Interviewer: The target is the insertion element IS150 protein InsJ-like helix-turn-helix domain-containing protein from Oscillatoriophycideae.

Its sequence is: MQSLSFMPKHLTVKAHLTIEELERRYRQARDAIELTHYQTIWLLAQGRSTKDISAVVGYTPNSIRRLTREYNQHGPEVLRNRRRNQLGAPTLLTKWQQAQLAQALQGPAPDGGLWNSRRVAEWMSKLLNRPVGVQRGWEYLRLIQKRIEGAQPWSKTDV

The starting minibinder is: MEESDLSSDEEEAFSIVAVLIRRLANGGNFGKRPPSRELLRFLANPMAVRIAKRLARRAFRSAKGDPSLRRLLRKVILILSFYEDDD

Predicted structure:
Amino acid sequence: MQSLSFMPKHLTVKAHLTIEELERRYRQARDAIELTHYQTIWLLAQGRSTKDISAVVGYTPNSIRRLTREYNQHGPEVLRNRRRNQLGAPTLLTKWQQAQLAQALQGPAPDGGLWNSRRVAEWMSKLLNRPVGVQRGWEYLRLIQKRIEGAQPWSKTDV
Amino acid sequence: MEESDLSSDEEEAFSIVAVLIRRLANGGNFGKRPPSRELLRFLANPMAVRIAKRLARRAFRSAKGDPSLRRLLRKVILILSFYEDDD
Repeated sequence: MQSLSFMPKHLTVKAHLTIEELERRYRQARDAIELTHYQTIWLLAQGRSTKDISAVVGYTPNSIRRLTREYNQHGPEVLRNRRRNQLGAPTLLTKWQQAQLAQALQGPAPDGGLWNSRRVAEWMSKLLNRPVGVQRGWEYLRLIQKRIEGAQPWSKTDV
Repeated sequence: MEESDLSSDEEEAFSIVAVLIRRLANGGNFGKRPPSRELLRFLANPMAVRIAKRLARRAFRSAKGDPSLRRLLRKVILILSFYEDDD
């Protein structure tokens, strides 16, 4: 009888996140890629084999190995839907669309009033043809106002 | 190999500025059409973007008698500021 596995066929997972935290992130994930990433690492941390996990999540064993290596090396941020920007830059608007918003903010709001979080959210909703919440409007208002300062033609590149 | 690294970056920077000016000179909506893949590739080069922003600012200062060109250059600088900041 082999009480200890003499031949572990599963990948080693560093304890960047606990099993409980991996489960919570898996259950709370709203993105299909993030859901699959958290499930993969969660099952690995429970000691499941790469073969068993492949059957559950639909990734190939090679993809699981790659994901696990990235997670071990770089931490849990690799499990998020990437396209990352290391500084948490928002992904709702492309950089081109952020420049469009910045141009709009330099004039009056569409209703003639002052820009605020609600008006930015409405502007973004029209641009993206889908609803955008007021909190996203506030986040972009802050981000873009900071960028407008750095874009002035008479100023140095902002720090 | 890198014999043209700065020269290549400068050439890309001039291309960025020229393309953006041409695109924005329509007088219509700022950036209504998405940028082409070629323009996005140039904008992904951070050194070229820094050089392009510097060129556009220099041109802006020199365009004191041309308000239309100054408006275009202001838009160019604005676009580039979003691409210069990788972090």

Designer: All structures and changes in binding here are a model's predictions, not measurements.

Interviewer: What happens with Phe30→Tyr + Leu78→Gln + Ser81→Gly + Glu84→Asp in the binder?

Designer: Phe30, in a loop, rests against target Ala99, Gln100 and Gln103. In helix 4, Leu78 touches target Ala102 and Ala151, Ser81 touches that same Ala151, and Glu84 has no lasting partner. This design is far less likely to bind, by the model, so the start remains the current lead. No reliable pose emerges; a polar glutamine facing alanines and a helix-loosening glycine may both hurt.

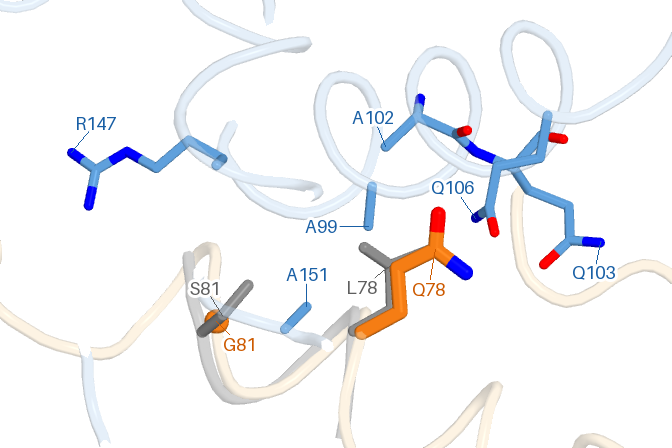
Leu78→Gln + Ser81→Gly overlaid on the earlier pose near target Ala102 and Ala151, with old side chains gray, new ones orange and target residues blue. Throughout, dashed lines are the polar contacts of just the one model drawn; the text goes by what most predictions agree on, which may be fewer bonds.

Interviewer: And Lys32→His + Leu78→Ile?

Designer: Loop residue Lys32 is outside the interface, while Leu78 meets target Ala102 and Ala151. The model finds this design more likely to bind, making it the current lead. His32 stays free, Ile78 reaches target Ile148, and binder Ile79, Ser81 and Tyr83 pick up target Ala99, Arg147 and Trp96, respectively. The differently branched hydrophobic side chain may seat helix 4 better.

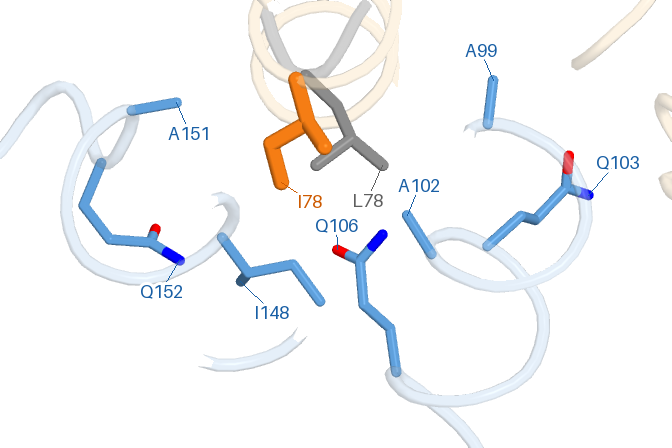
Leu78→Ile beside target Ala102, Ile148 and Ala151.

Interviewer: What about Phe30→Leu + Leu43→Asp + Arg74→Val + Phe82→Tyr?

Designer: Phe30 and helix 2's Leu43 touch target Trp96. In helix 4, Arg74 hydrogen-bonds to target Gln106 and Gln152, and Phe82 nestles among target Gln98, Ala99, Ala102, Ile144 and Arg147. Binding is predicted to be far less likely, with no dependable placement. Burying aspartate's charge against tryptophan is one plausible cause.

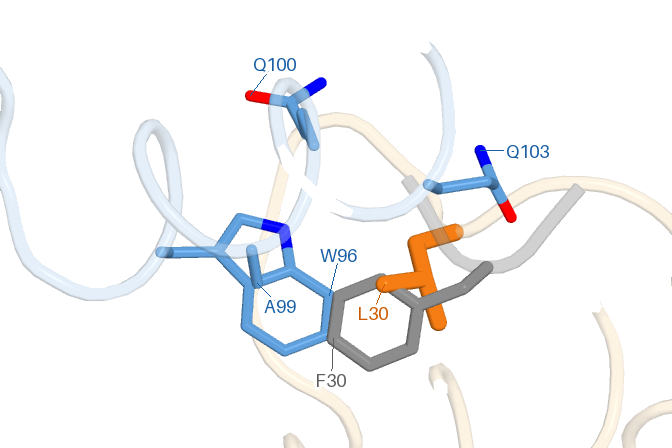
Phe30→Leu near target Trp96, Ala99, Gln100 and Gln103.

Interviewer: How does Ser81→Gln + Asp87→Trp fare?

Designer: Ser81 lies against target Arg147 and hydrogen-bonds to it through its own backbone; terminal Asp87 is free. By the model, the design is less likely to bind. Gln81 touches target Arg147 and Ala151 but loses that bond, while Trp87 finds no partner. The longer side chain at 81 may disturb a close approach.

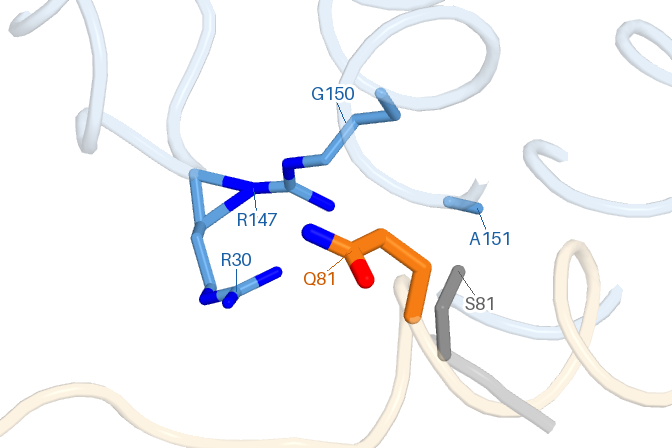
Ser81→Gln beside target Arg147, Gly150 and Ala151.

Interviewer: And Leu24→His + Pro34→Leu + Ser81→Asp?

Designer: Leu24 in helix 1 meets target Gln103, loop residue Pro34 grazes target Trp96, and Ser81 contacts target Arg147. The model rates binding far less likely and cannot settle on a pose. Aspartate could in principle pair with that arginine, but any benefit may be outweighed by a weakened helix or reshaped loop.

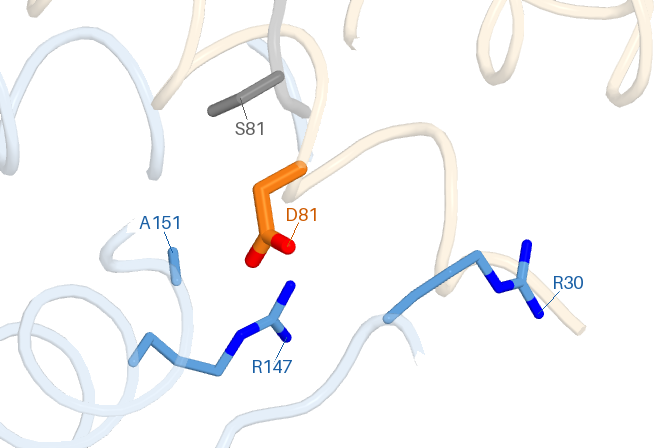
Ser81→Asp near target Arg30, Arg147 and Ala151.

Interviewer: What does Phe60→Met + Asp86→Asn do?

Designer: Phe60 in helix 3 leans on target Pro153; Asp86 is free in the tail. The design comes out less likely to bind in the model. Met60 still touches the proline, but contacts elsewhere slip, including binder Tyr83 with target Trp96. An aromatic face probably suits proline's ring better than a flexible chain does.

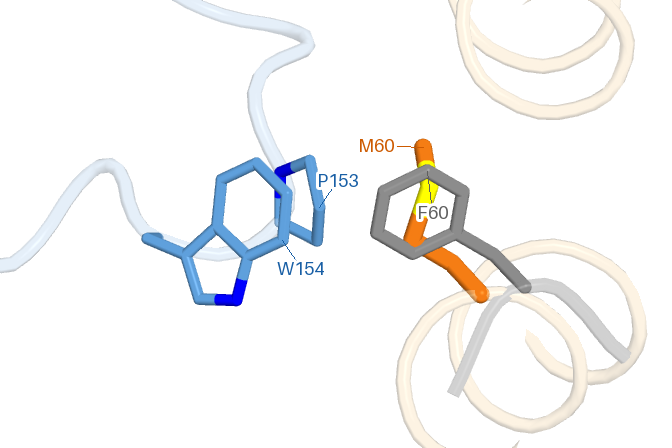
Phe60→Met beside target Pro153 and Trp154.

Interviewer: What about Arg33→Gly + Phe60→Tyr + Phe82→Ile + Asp87→Asn?

Designer: Loop residue Arg33 brushes target Trp96, Phe60 meets target Pro153, Phe82 occupies the patch around target Ala99 and Ile144, and Asp87 is free. This design is more likely to bind, by the model, and becomes the current lead. Gly33 has no stable contact, Tyr60 keeps the proline, and Ile82 trades target Ala102 and Ile144 for Lys95. Asn87's backbone hydrogen-bonds to target Arg30. Binder Ser81 lets go of target Arg147, so that bond appears dispensable. Repacking may help, but no single mutation can take the credit.

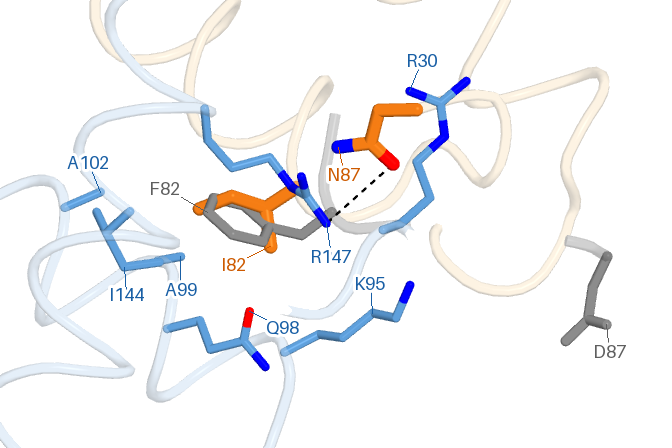
Phe82→Ile + Asp87→Asn with target Arg30, Lys95, Gln98, Ala99 and Arg147.

Interviewer: And Ser4→Tyr + Ser8→Glu?

Designer: Both serines sit in helix 1 without engaging the target. The prediction is that binding becomes less likely. Neither replacement engages it either, so the contacts do not explain this result.

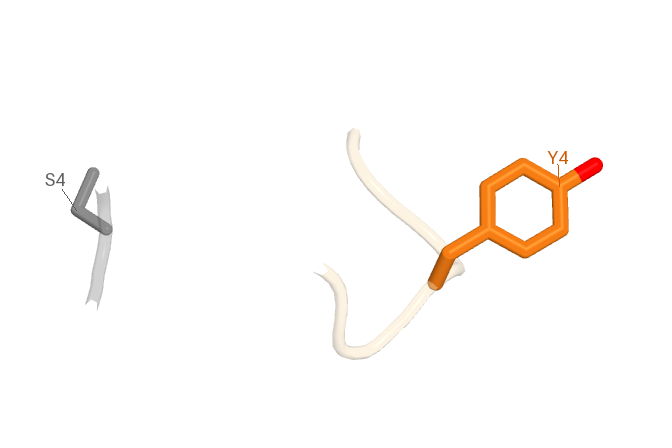
Ser4→Tyr, with the old binder overlaid on the new pose and no target residue close enough to draw.

Interviewer: How about Asn29→Val + Ile82→Met?

Designer: Asn29, in the loop, hydrogen-bonds to target Gln100, and Ile82 touches target Lys95, Gln98, Ala99 and Arg147. The model judges this design far less likely to bind. Val29 lies on target Trp96 instead, Met82 exchanges target Lys95 for Ile144, and binder Ile78 leaves target Ala151. The lost hydrogen bond and altered helix packing could both contribute.

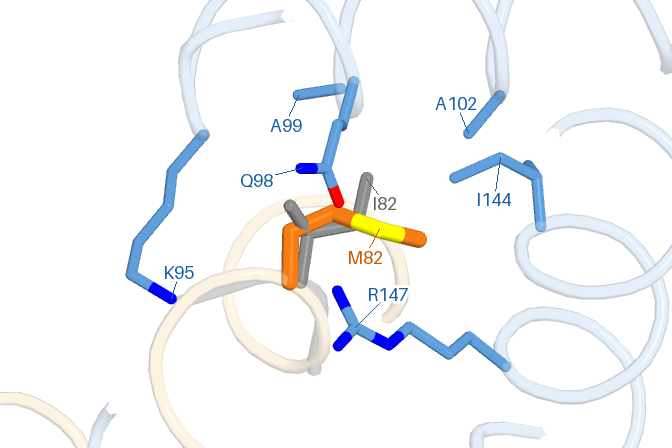
Ile82→Met near target Lys95, Ala99 and Ile144, with the old binder overlaid on the new pose.

Interviewer: What comes of Gly31→Leu + Lys64→Glu?

Designer: Neither loop residue holds a contact with the target. Binding is more likely, by the model, and this becomes the current lead. Leu31 covers target Trp96, Ala99 and Gln103, and its backbone bonds to target Gln100. Binder Phe30 moves to target Ala104, and binder Gly33 gains a backbone bond to target Trp96. Glu64 stays free, so better loop packing is the likelier explanation, though it is not isolated.

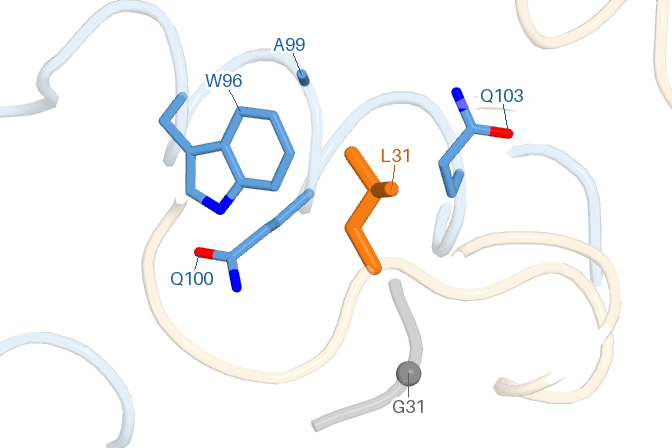
Gly31→Leu among target Trp96, Ala99, Gln100 and Gln103, with the old binder overlaid on the new pose.

Interviewer: And Gly33→Asp + Tyr83→Phe?

Designer: Gly33 has that backbone bond, while Tyr83 in helix 4 rests on target Lys95 and Trp96 and hydrogen-bonds to the tryptophan's backbone. In the model, this design is less likely to bind. Asp33 only skims the tryptophan, and Phe83 keeps the packing but lacks the hydroxyl. Losing these hydrogen bonds probably loosens the grip.

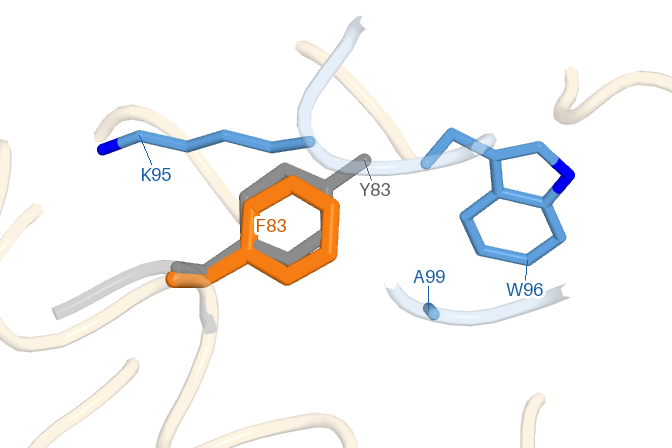
Tyr83→Phe beside target Lys95, Trp96 and Ala99.

Interviewer: What about Pro35→Ile + Ile79→Tyr?

Designer: Loop residue Pro35 sits on target Trp96, and Ile79 in helix 4 meets target Ala99 and Gln103. The design is predicted far less likely to bind, and its placement is uncertain. Tyrosine may be too bulky here, and removing proline may slacken the loop.

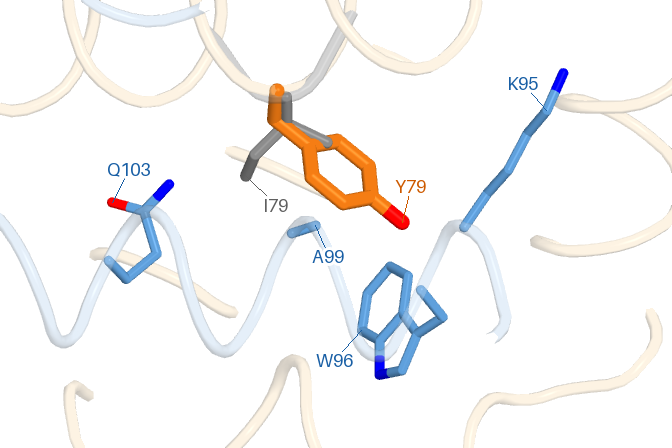
Ile79→Tyr overlaid on the earlier pose near target Trp96, Ala99 and Gln103.

Interviewer: How does Gly33→Ser + Arg74→Phe + Ile82→Leu + Asp85→Glu do?

Designer: Gly33 bonds to target Trp96, Arg74 currently has no firm partner, and Ile82 occupies its patch around target Ala99. Asp85, in the tail, grazes target Arg84, Lys95 and Arg147. By the model, binding is far less likely. Ser33 keeps the bond, Phe74 lies along target Ala151 to Pro153, Leu82's backbone bonds to target Lys95, and Glu85 forms a salt bridge with target Arg147. However, the pose shifts, and binder Leu24 and Phe30 leave target Gln103. The local gains seem to cost the overall fit.

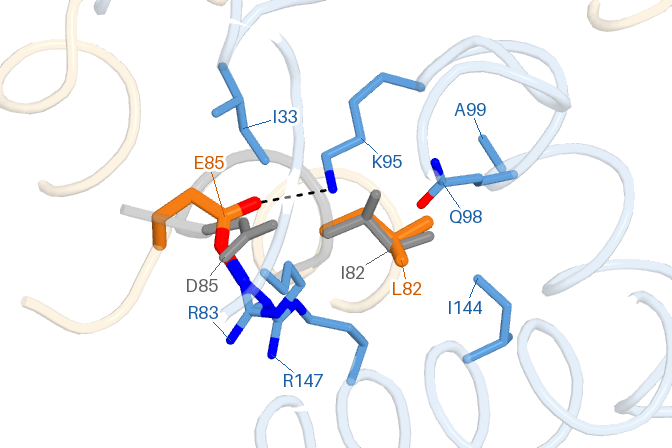
Ile82→Leu + Asp85→Glu near target Lys95, Gln98 and Arg147, with the old binder overlaid on the new pose.

Interviewer: And Arg37→Pro + Leu40→Glu + Ile77→Tyr?

Designer: Arg37 and Leu40 in helix 2 are outside the interface; Ile77 in helix 4 touches target Ala151 and Pro153. The model finds this design more likely to bind, so it becomes the current lead. Tyr77 adds target Gln152, while binder Arg74 bonds to the backbone of target Ile148 and meets target Trp154. The broad ring may cover this target loop better, though Pro37 and Glu40, still without contacts, could help indirectly.

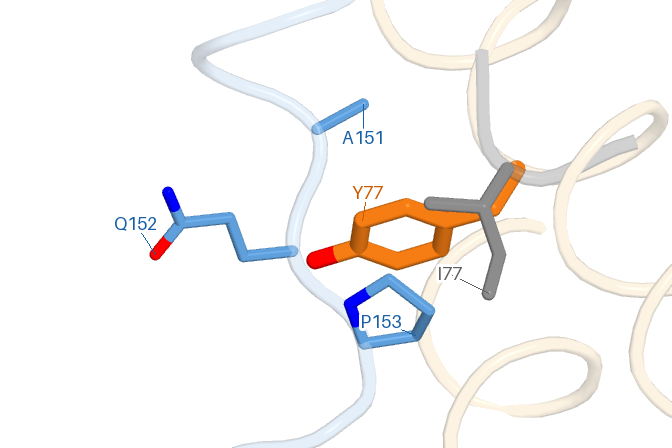
Ile77→Tyr beside target Ala151, Gln152 and Pro153.

Interviewer: What happens with Asn29→Ser + Arg74→Tyr + Ile82→Phe?

Designer: Asn29 brushes target Gln103, Arg74 bonds to target Ile148, and Ile82's backbone bonds to target Lys95. The design is less likely to bind, by the model. Ser29 changes little, Tyr74 keeps target Pro153 and Trp154 without the hydrogen bond, and Phe82 reaches target Ala102 and Ile144 but also loses its bond. The added packing may not repay those losses.

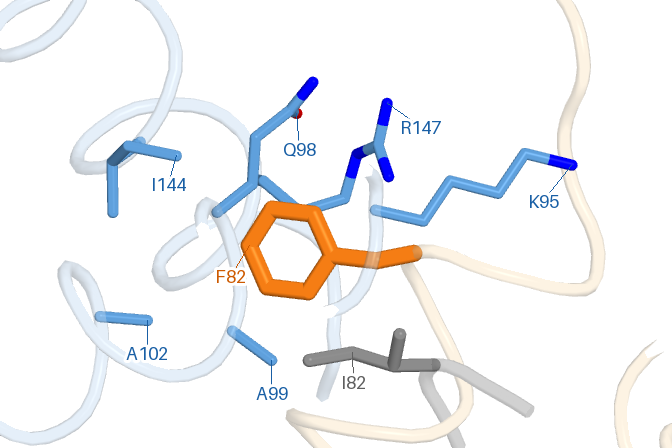
Ile82→Phe among target Lys95, Ala102, Ile144 and Arg147.

Interviewer: Which design is best overall?

Designer: The current lead, predicted far more likely to bind than the start, with a confidently modelled interface. It carries Gly31→Leu + Lys32→His + Arg33→Gly + Arg37→Pro + Leu40→Glu + Phe60→Tyr + Lys64→Glu + Ile77→Tyr + Leu78→Ile + Phe82→Ile + Asp87→Asn.

Its sequence is: MEESDLSSDEEEAFSIVAVLIRRLANGGNFLHGPPSPELERFLANPMAVRIAKRLARRAYRSAEGDPSLRRLLRKVYIILSIYEDDN

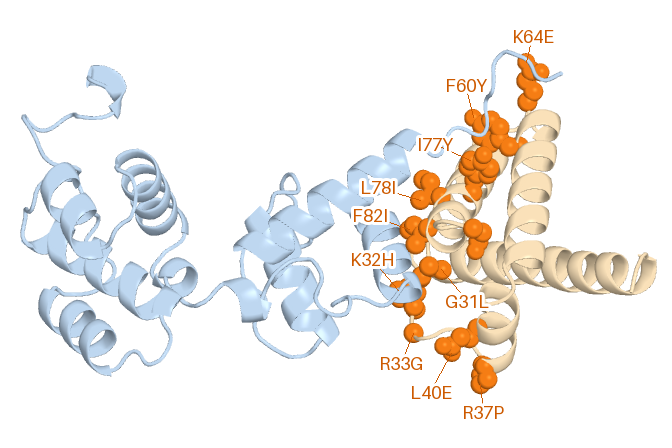
The final complex, with the target pale blue, the binder pale orange and side chains that differ from the start as orange spheres.

Interviewer: What does this target want from a binder?

Designer: The predictions favor a hydrophobic wrap around target Trp96, built from binder Leu20, Leu31, Pro35, Leu39 and Leu43, with hydrogen bonds from Tyr83 and the backbone of Gly33. They favor isoleucines at binder positions 78, 79 and 82 against the target's helices, and aromatic rings at 60 and 77 against target Pro153. Polar contacts complete the interface: binder Arg74 with the backbone of target Ile148, binder Lys75 with target Gln106, and binder Asp85 with the positive charges of target Lys95 and Arg147.

They disfavor designs with charge at binder position 43, a polar group at 78, bulk at 79, or replacements for Arg74, Ser81 or Tyr83. Because the mutations come in groups, each preference is an inference. New contacts seem most useful when the existing fit around both ends of the site survives.